The target is the tail fiber assembly protein of Escherichia coli.

Target sequence: MTTRKGQRQNSLPHHGILEREAWVTDTERQQAEELEVARQQRKERVDQAMKSIDLINLKLRAGRSLTPEETAKLNAVLDYIDELNALDISTEPEISWPETPPEME

Starting nanobody (both chains numbered sequentially): QVQLVESGGGLVQAGGSLRLSCAASGLTGSYEAMGWFRQAPGKEREFVAAISRRGSTDYADSVKGRFTISRDNSKNTQYLQMNSLKPEDTAVYYCAALARIPGSSTGLEVYWGQGTQVTVSS

Predicted structure:
Amino acid sequence: MTTRKGQRQNSLPHHGILEREAWVTDTERQQAEELEVARQQRKERVDQAMKSIDLINLKLRAGRSLTPEETAKLNAVLDYIDELNALDISTEPEISWPETPPEME
Amino acid sequence: QVQLVESGGGLVQAGGSLRLSCAASGLTGSYEAMGWFRQAPGKEREFVAAISRRGSTDYADSVKGRFTISRDNSKNTQYLQMNSLKPEDTAVYYCAALARIPGSSTGLEVYWGQGTQVTVSS
């Protein structure tokens, strides 16, 4: 842990408290940064999944019915997205990301 | 404002070829997919071909092996090469693009061109 130091005389009895408070603040900052990284990782996985169904999405929005293969791919990718969004990334020390479905290839 | 402009339609004899172009302008980013739909008189609009931003393609069964869709990533433009044309290919051909709605991080919308007539004479 690195604390800012001017060359002050440490006559105050609270030096350990200041380091503890700074350390707790640094810990809170580190936890927030880790959560943000996890959010970005989830966002990237969701974005890639959405891109994998862009042709299906175009057809659906244009009013076309899907083939059984297109429907199976759509459902598999949407289930994967639901699984990603259901992860509790705020309380897990290590996130177990779901495997990408074969249909995304 | 997003605009799609088709070109390349016209009259051609059966067995001939045409190349359609569709240029997109006014996008705030890239499109995610582009494609072609067609509508013959008295029929519902039907899917012809599509291509994703990453280059994946799909075709209606009736045009597989005869039509080829491609794109120029640098120009937000797609092309439909139509070979071995048949009278049943006669239709108005519409360009479509799936793209991000301006100002939305997740919203997508389909934008349509005005259509270009393709007529195949027997």

All structures and binding effects described here are predicted by computation, not measured.

## Round 1

CDR2 receives arginine in place of Ser52, which rests against target Leu55, and serine in place of Thr57, which grazes it. The pair is computed to be unfavorable, so the starting design remains the reference. No reliable pose emerges; arginine may be too bulky beside that leucine.

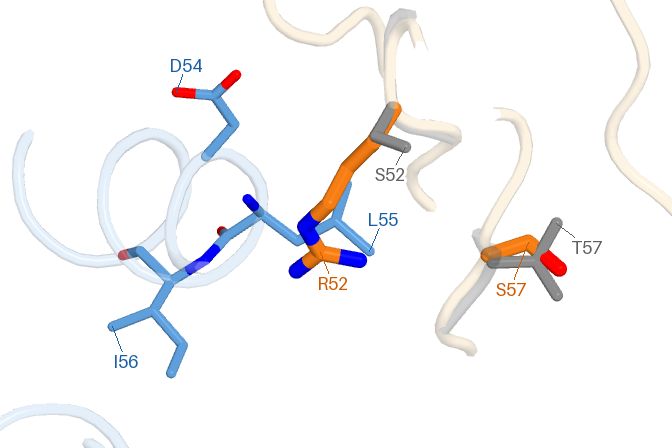
Arginine in place of Ser52 and serine in place of Thr57, overlaid on the reference pose near target Leu55, with old side chains gray, new ones orange and target residues blue. These views use one predicted model apiece and draw its polar contacts as dashes; some don't hold up in repeat predictions, and the text doesn't count them.

## Round 2

Glutamate goes in place of both Ala33 (CDR1), which contacts target Asp54 and Leu58, and Leu108 (CDR3), whose backbone hydrogen-bonds to target Arg61. Predicted affinity decreases, and the reference stays. The binding geometry is uncertain, but Glu33 would plausibly repel the target's Asp54.

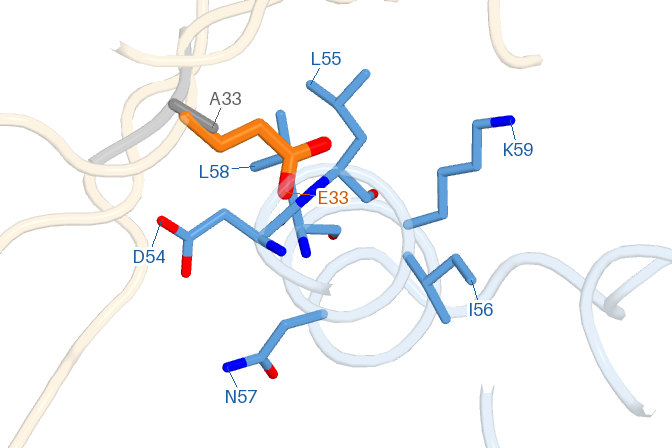
Glutamate in place of Ala33, overlaid on the reference pose near target Asp54 and Leu58.

## Round 3

This CDR2 variant has glycine in place of Ser56, which brushes target Leu55, and asparagine in place of Asp58, which forms a salt bridge with target Lys59 near target Glu70. The replacements are expected to hurt and are dropped. Without a dependable pose, losing the bridge is only a possible explanation.

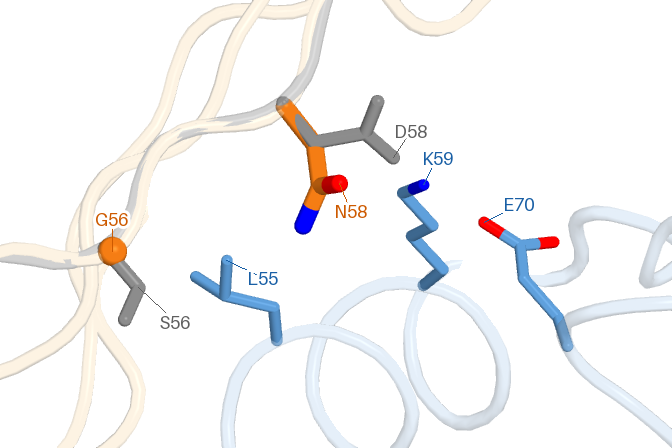
Asparagine in place of Asp58 and glycine in place of Ser56, overlaid on the reference pose near target Leu55, Lys59 and Glu70.

## Round 4

CDR3 takes phenylalanine in place of Ala96, at the edge of target Leu58, and aspartate in place of Leu108, the backbone partner of target Arg61. The modelled interaction gets weaker, and neither is kept. The variant cannot be placed confidently. As in round 2, an acid near that arginine brings no evident benefit.

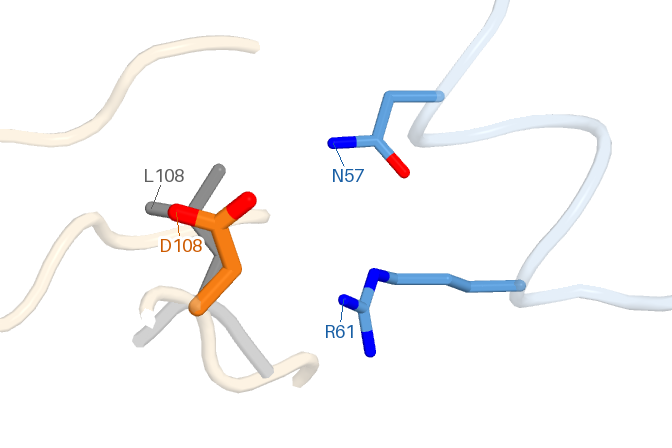
Aspartate in place of Leu108, overlaid on the reference pose near target Asn57 and Arg61.

## Round 5

Proline is tried in place of Ser52, against target Leu55, and in place of CDR3's Val110, against target Leu58 and Arg61. This is expected to be a weaker binder, leaving the reference unchanged. Its pose is unresolved; proline restricts the backbone and could distort either loop.

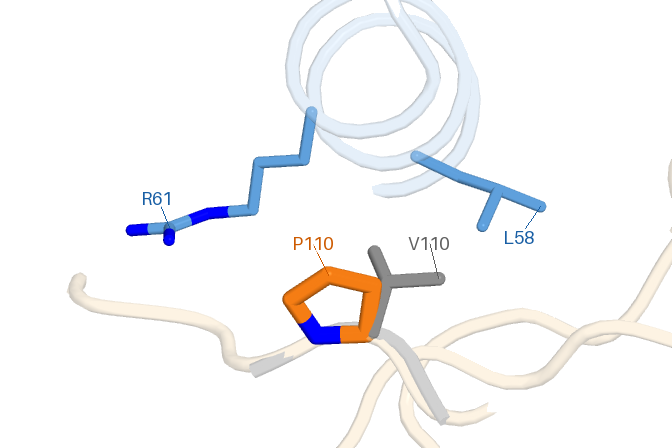
Proline in place of Val110, overlaid on the reference pose near target Leu58 and Arg61.

## Round 6

CDR1 gets arginine in place of Glu32, which lies against the like-charged target Asp54, and tyrosine in place of Met34, which skims target Leu58. CDR3 gets alanine in place of Leu98, which contacts target Asp54, Asn57 and Leu58, and glycine in place of Leu108, beside target Arg61.

The set is computed to be unfavorable and is discarded. No trustworthy pose results, though trimming two leucines may cost more than the charge reversal could return.

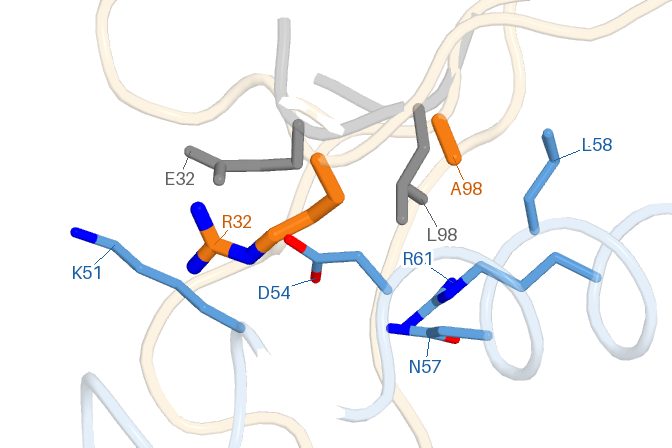
Arginine in place of Glu32 and alanine in place of Leu98, overlaid on the reference pose near target Asp54, Asn57 and Leu58.

## Round 7

The replacements are glutamine in place of Arg54 (CDR2), which touches target Lys51 and hydrogen-bonds to its backbone, and leucine in place of Ser105 (CDR3), which has no lasting contact. Predicted affinity increases greatly, and this becomes the reference.

Gln54 still touches the lysine, while Leu105 reaches target Lys43 and Val46. The binder's Thr106 and Leu108 now meet target Met50, and its Arg100 pairs with target Asp54. Broader nonpolar contact and less positive charge near target Lys51 may both contribute.

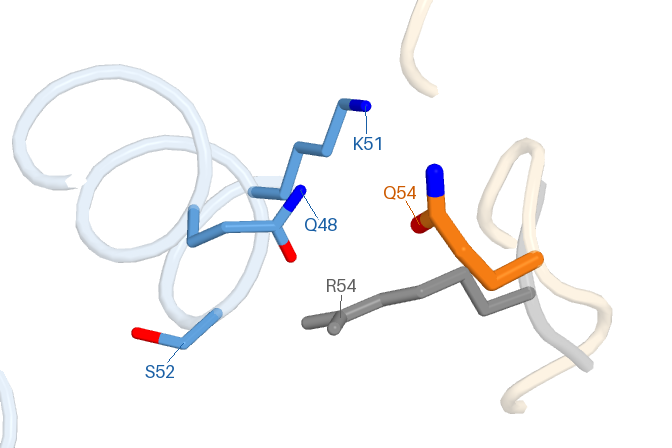
Glutamine in place of Arg54, near target Gln48, Lys51 and Ser52.

## Round 8

Alanine goes in place of Glu32, next to target Asp54, and asparagine in place of Asp58, the partner of target Lys59. The modelled interaction gets much weaker, so the round 7 reference stands. No firm pose is found. Asn58 also appeared in round 3, which suggests, without isolating it, that the salt bridge matters.

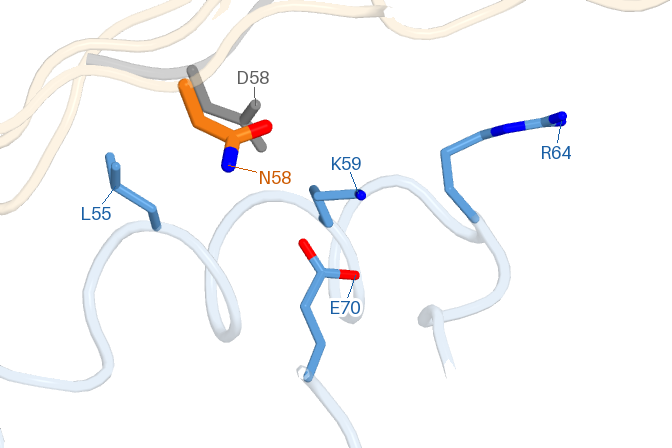
Asparagine in place of Asp58, near target Lys59, Arg64 and Glu70.

## Round 9

This round puts arginine in place of Glu32, still facing target Asp54, and tyrosine in place of CDR2's Arg53, which now lacks a stable contact. The pair is expected to help and is carried forward.

Arg32 forms a salt bridge with target Asp54 as Arg100 gives up its own. Tyr53 makes no regular contact, and Leu105 loses its contacts in this model. Turning repulsion into attraction is the likeliest benefit, although round 6 shows that Arg32 is no guarantee.

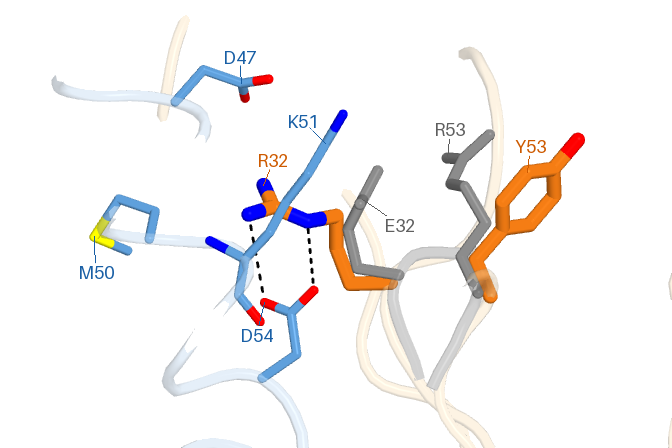
Arginine in place of Glu32 and tyrosine in place of Arg53, near target Asp47, Met50, Lys51 and Asp54.

## Round 10

Asparagine goes in place of Arg32, bridged to target Asp54. Around target Leu58, CDR3 takes valine in place of the lightly touching Ala97, asparagine in place of Leu98, which also meets target Asn57, and glutamine in place of Val110, which also meets target Arg61.

This is expected to be a far weaker binder, and the round 9 reference holds. Asn32 hardly reaches the aspartate, while Asn98 and Gln110 hydrogen-bond to the target's backbone. Those bonds apparently cannot repay the lost salt bridge and nonpolar packing.

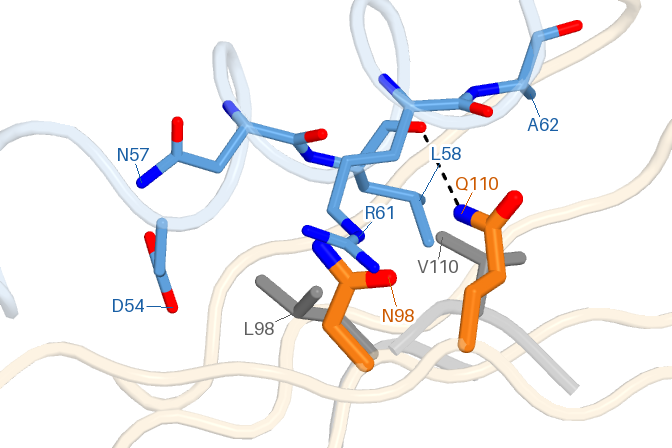
Asparagine in place of Leu98 and glutamine in place of Val110, near target Asn57, Leu58, Arg61 and Ala62.

## Round 11

CDR2 takes glutamate in place of Gln54, now just grazing target Lys51 and Asp54. CDR3 takes arginine in place of Ala99, which has no consistent contact, phenylalanine in place of Leu108, bonded to target Arg61, and leucine in place of Val110, against target Leu58 and Arg61.

The modelled interaction gets stronger, and all four enter the reference. Phe108 keeps the backbone bond and lies against target Met50 and Arg61, Leu110 contacts target Arg61 and Ala62, and Arg100 pairs with target Asp47. Larger nonpolar side chains may account for the gain, since Arg99 finds no partner and Glu54 sits near the like-charged target Asp54.

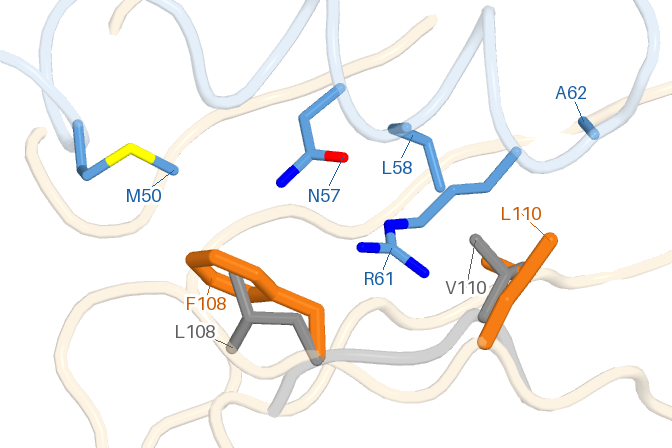
Leucine in place of Val110 and phenylalanine in place of Leu108, near target Met50, Leu58, Arg61 and Ala62.

## Round 12

CDR2 receives lysine in place of Ala50, which brushes target Leu55 and Leu58, and tyrosine in place of Asp58, paired with target Lys59. Predicted affinity decreases sharply, and both are dropped. The nanobody adopts a different pose, with Lys50 on target Trp23 and Tyr58 without a steady partner. Crowding and the missing salt bridge could each disfavor the original site.

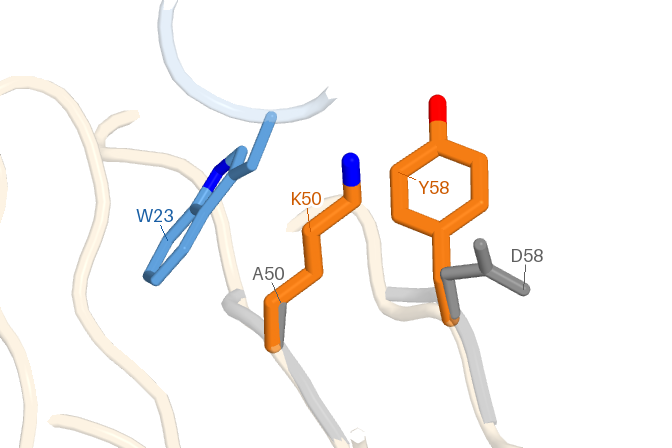
Tyrosine in place of Asp58 and lysine in place of Ala50, near target Trp23, with the reference overlaid on the new pose.

## Round 13

Three CDR2 residues that skim target Leu55 change: arginine in place of Ala50, valine in place of Ile51 and isoleucine in place of Ser56. Leucine also goes in place of Glu54, near target Asp54. The combination is computed to be strongly unfavorable and is not kept. The pose is uncertain, but a long, charged residue 50 would probably fit poorly against the target's leucines.

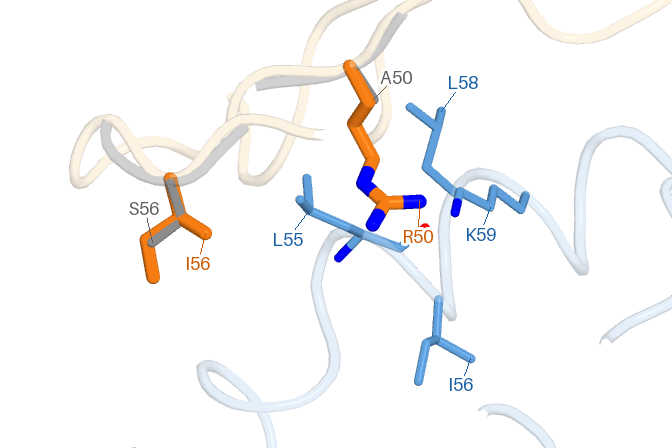
Arginine in place of Ala50 and isoleucine in place of Ser56, overlaid on the reference pose near target Leu55 and Leu58.

## Round 14

Tyrosine goes in place of Ala50, beside target Leu55 and Leu58, and proline in place of CDR3's Arg100, bridged to target Asp47. The pair is expected to hurt considerably; the reference stays. No convincing pose emerges. Since tyrosine is uncharged, size may be the common problem at position 50, though proline also removes a salt bridge.

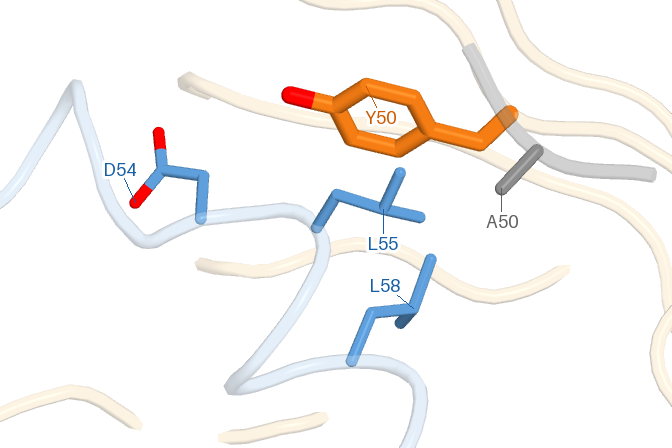
Tyrosine in place of Ala50, near target Asp54, Leu55 and Leu58.

## Round 15

CDR3 gets phenylalanine in place of Leu98, against target Asn57 and Leu58, and arginine in place of Leu105, which again lies on target Lys43 and Val46. Predicted affinity decreases, and neither is retained.

Phe98 keeps the same partners, but Arg105 holds none, perhaps repelled by the lysine. Arg100 also loses its bridge to target Asp47, and a new one between binder Glu54 and target Lys51 seemingly does not compensate.

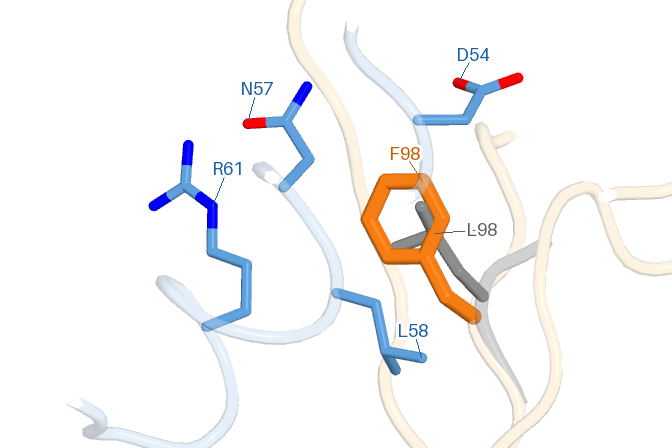
Phenylalanine in place of Leu98, near target Asp54, Asn57, Leu58 and Arg61.

## Round 16

Leucine goes in place of Arg32, which touches target Lys51 and bridges to target Asp54, and glycine in place of CDR3's Thr106, which rests on target Met50. The modelled interaction gets much weaker, and the reference is unchanged. Leu32 keeps both neighbors but cannot form a salt bridge, and Gly106 scarcely reaches the methionine. Either loss could explain the drop.

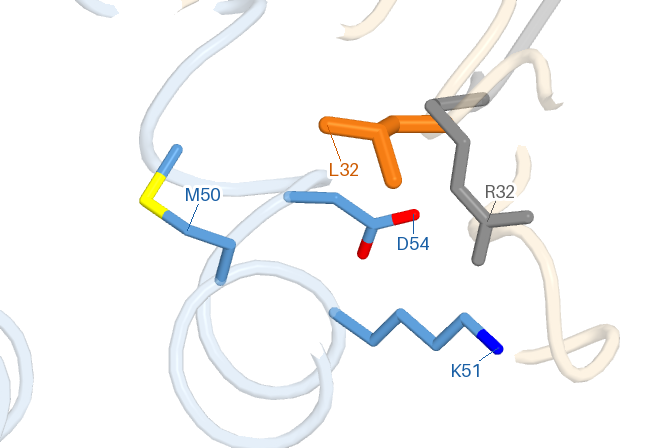
Leucine in place of Arg32, near target Met50, Lys51 and Asp54.

## What the predictions favor

The round 11 design is the best overall and is expected to be a far stronger binder than the start. Its replacements are Arg32, Tyr53, Glu54, Arg99, Leu105, Phe108 and Leu110.

Final sequence: QVQLVESGGGLVQAGGSLRLSCAASGLTGSYRAMGWFRQAPGKEREFVAAISYEGSTDYADSVKGRFTISRDNSKNTQYLQMNSLKPEDTAVYYCAALRRIPGSLTGFELYWGQGTQVTVSS

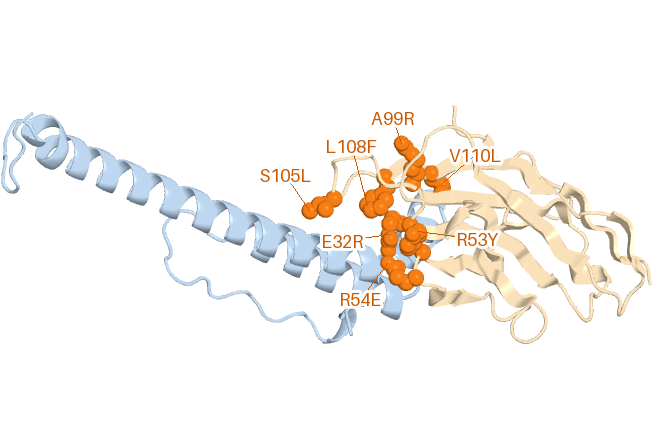
The final complex, with the target pale blue, the binder pale orange and side chains that differ from the start as orange spheres.

No replacement was tested alone, so these preferences are inferred. Along the target's helical face, the predictions favor complementary charges: binder Arg32 for target Asp54, Asp58 for target Lys59 and Arg100 for target Asp47.

They also favor nonpolar cover from CDR3: Leu105 on target Val46, Phe108 on target Met50 and Arg61 alongside Thr106 on the methionine, Leu98 on target Leu58, and Leu110 on target Arg61 and Ala62. Framework residues Phe37, Phe47 and Trp112 add contacts around target Lys59, Ala62 and Arg64.

Binder positions 33, 50 and 52 appear best kept small. The predictions argue against removing the salt bridges, putting proline at contact positions, or exchanging CDR3's nonpolar contacts for polar or charged side chains.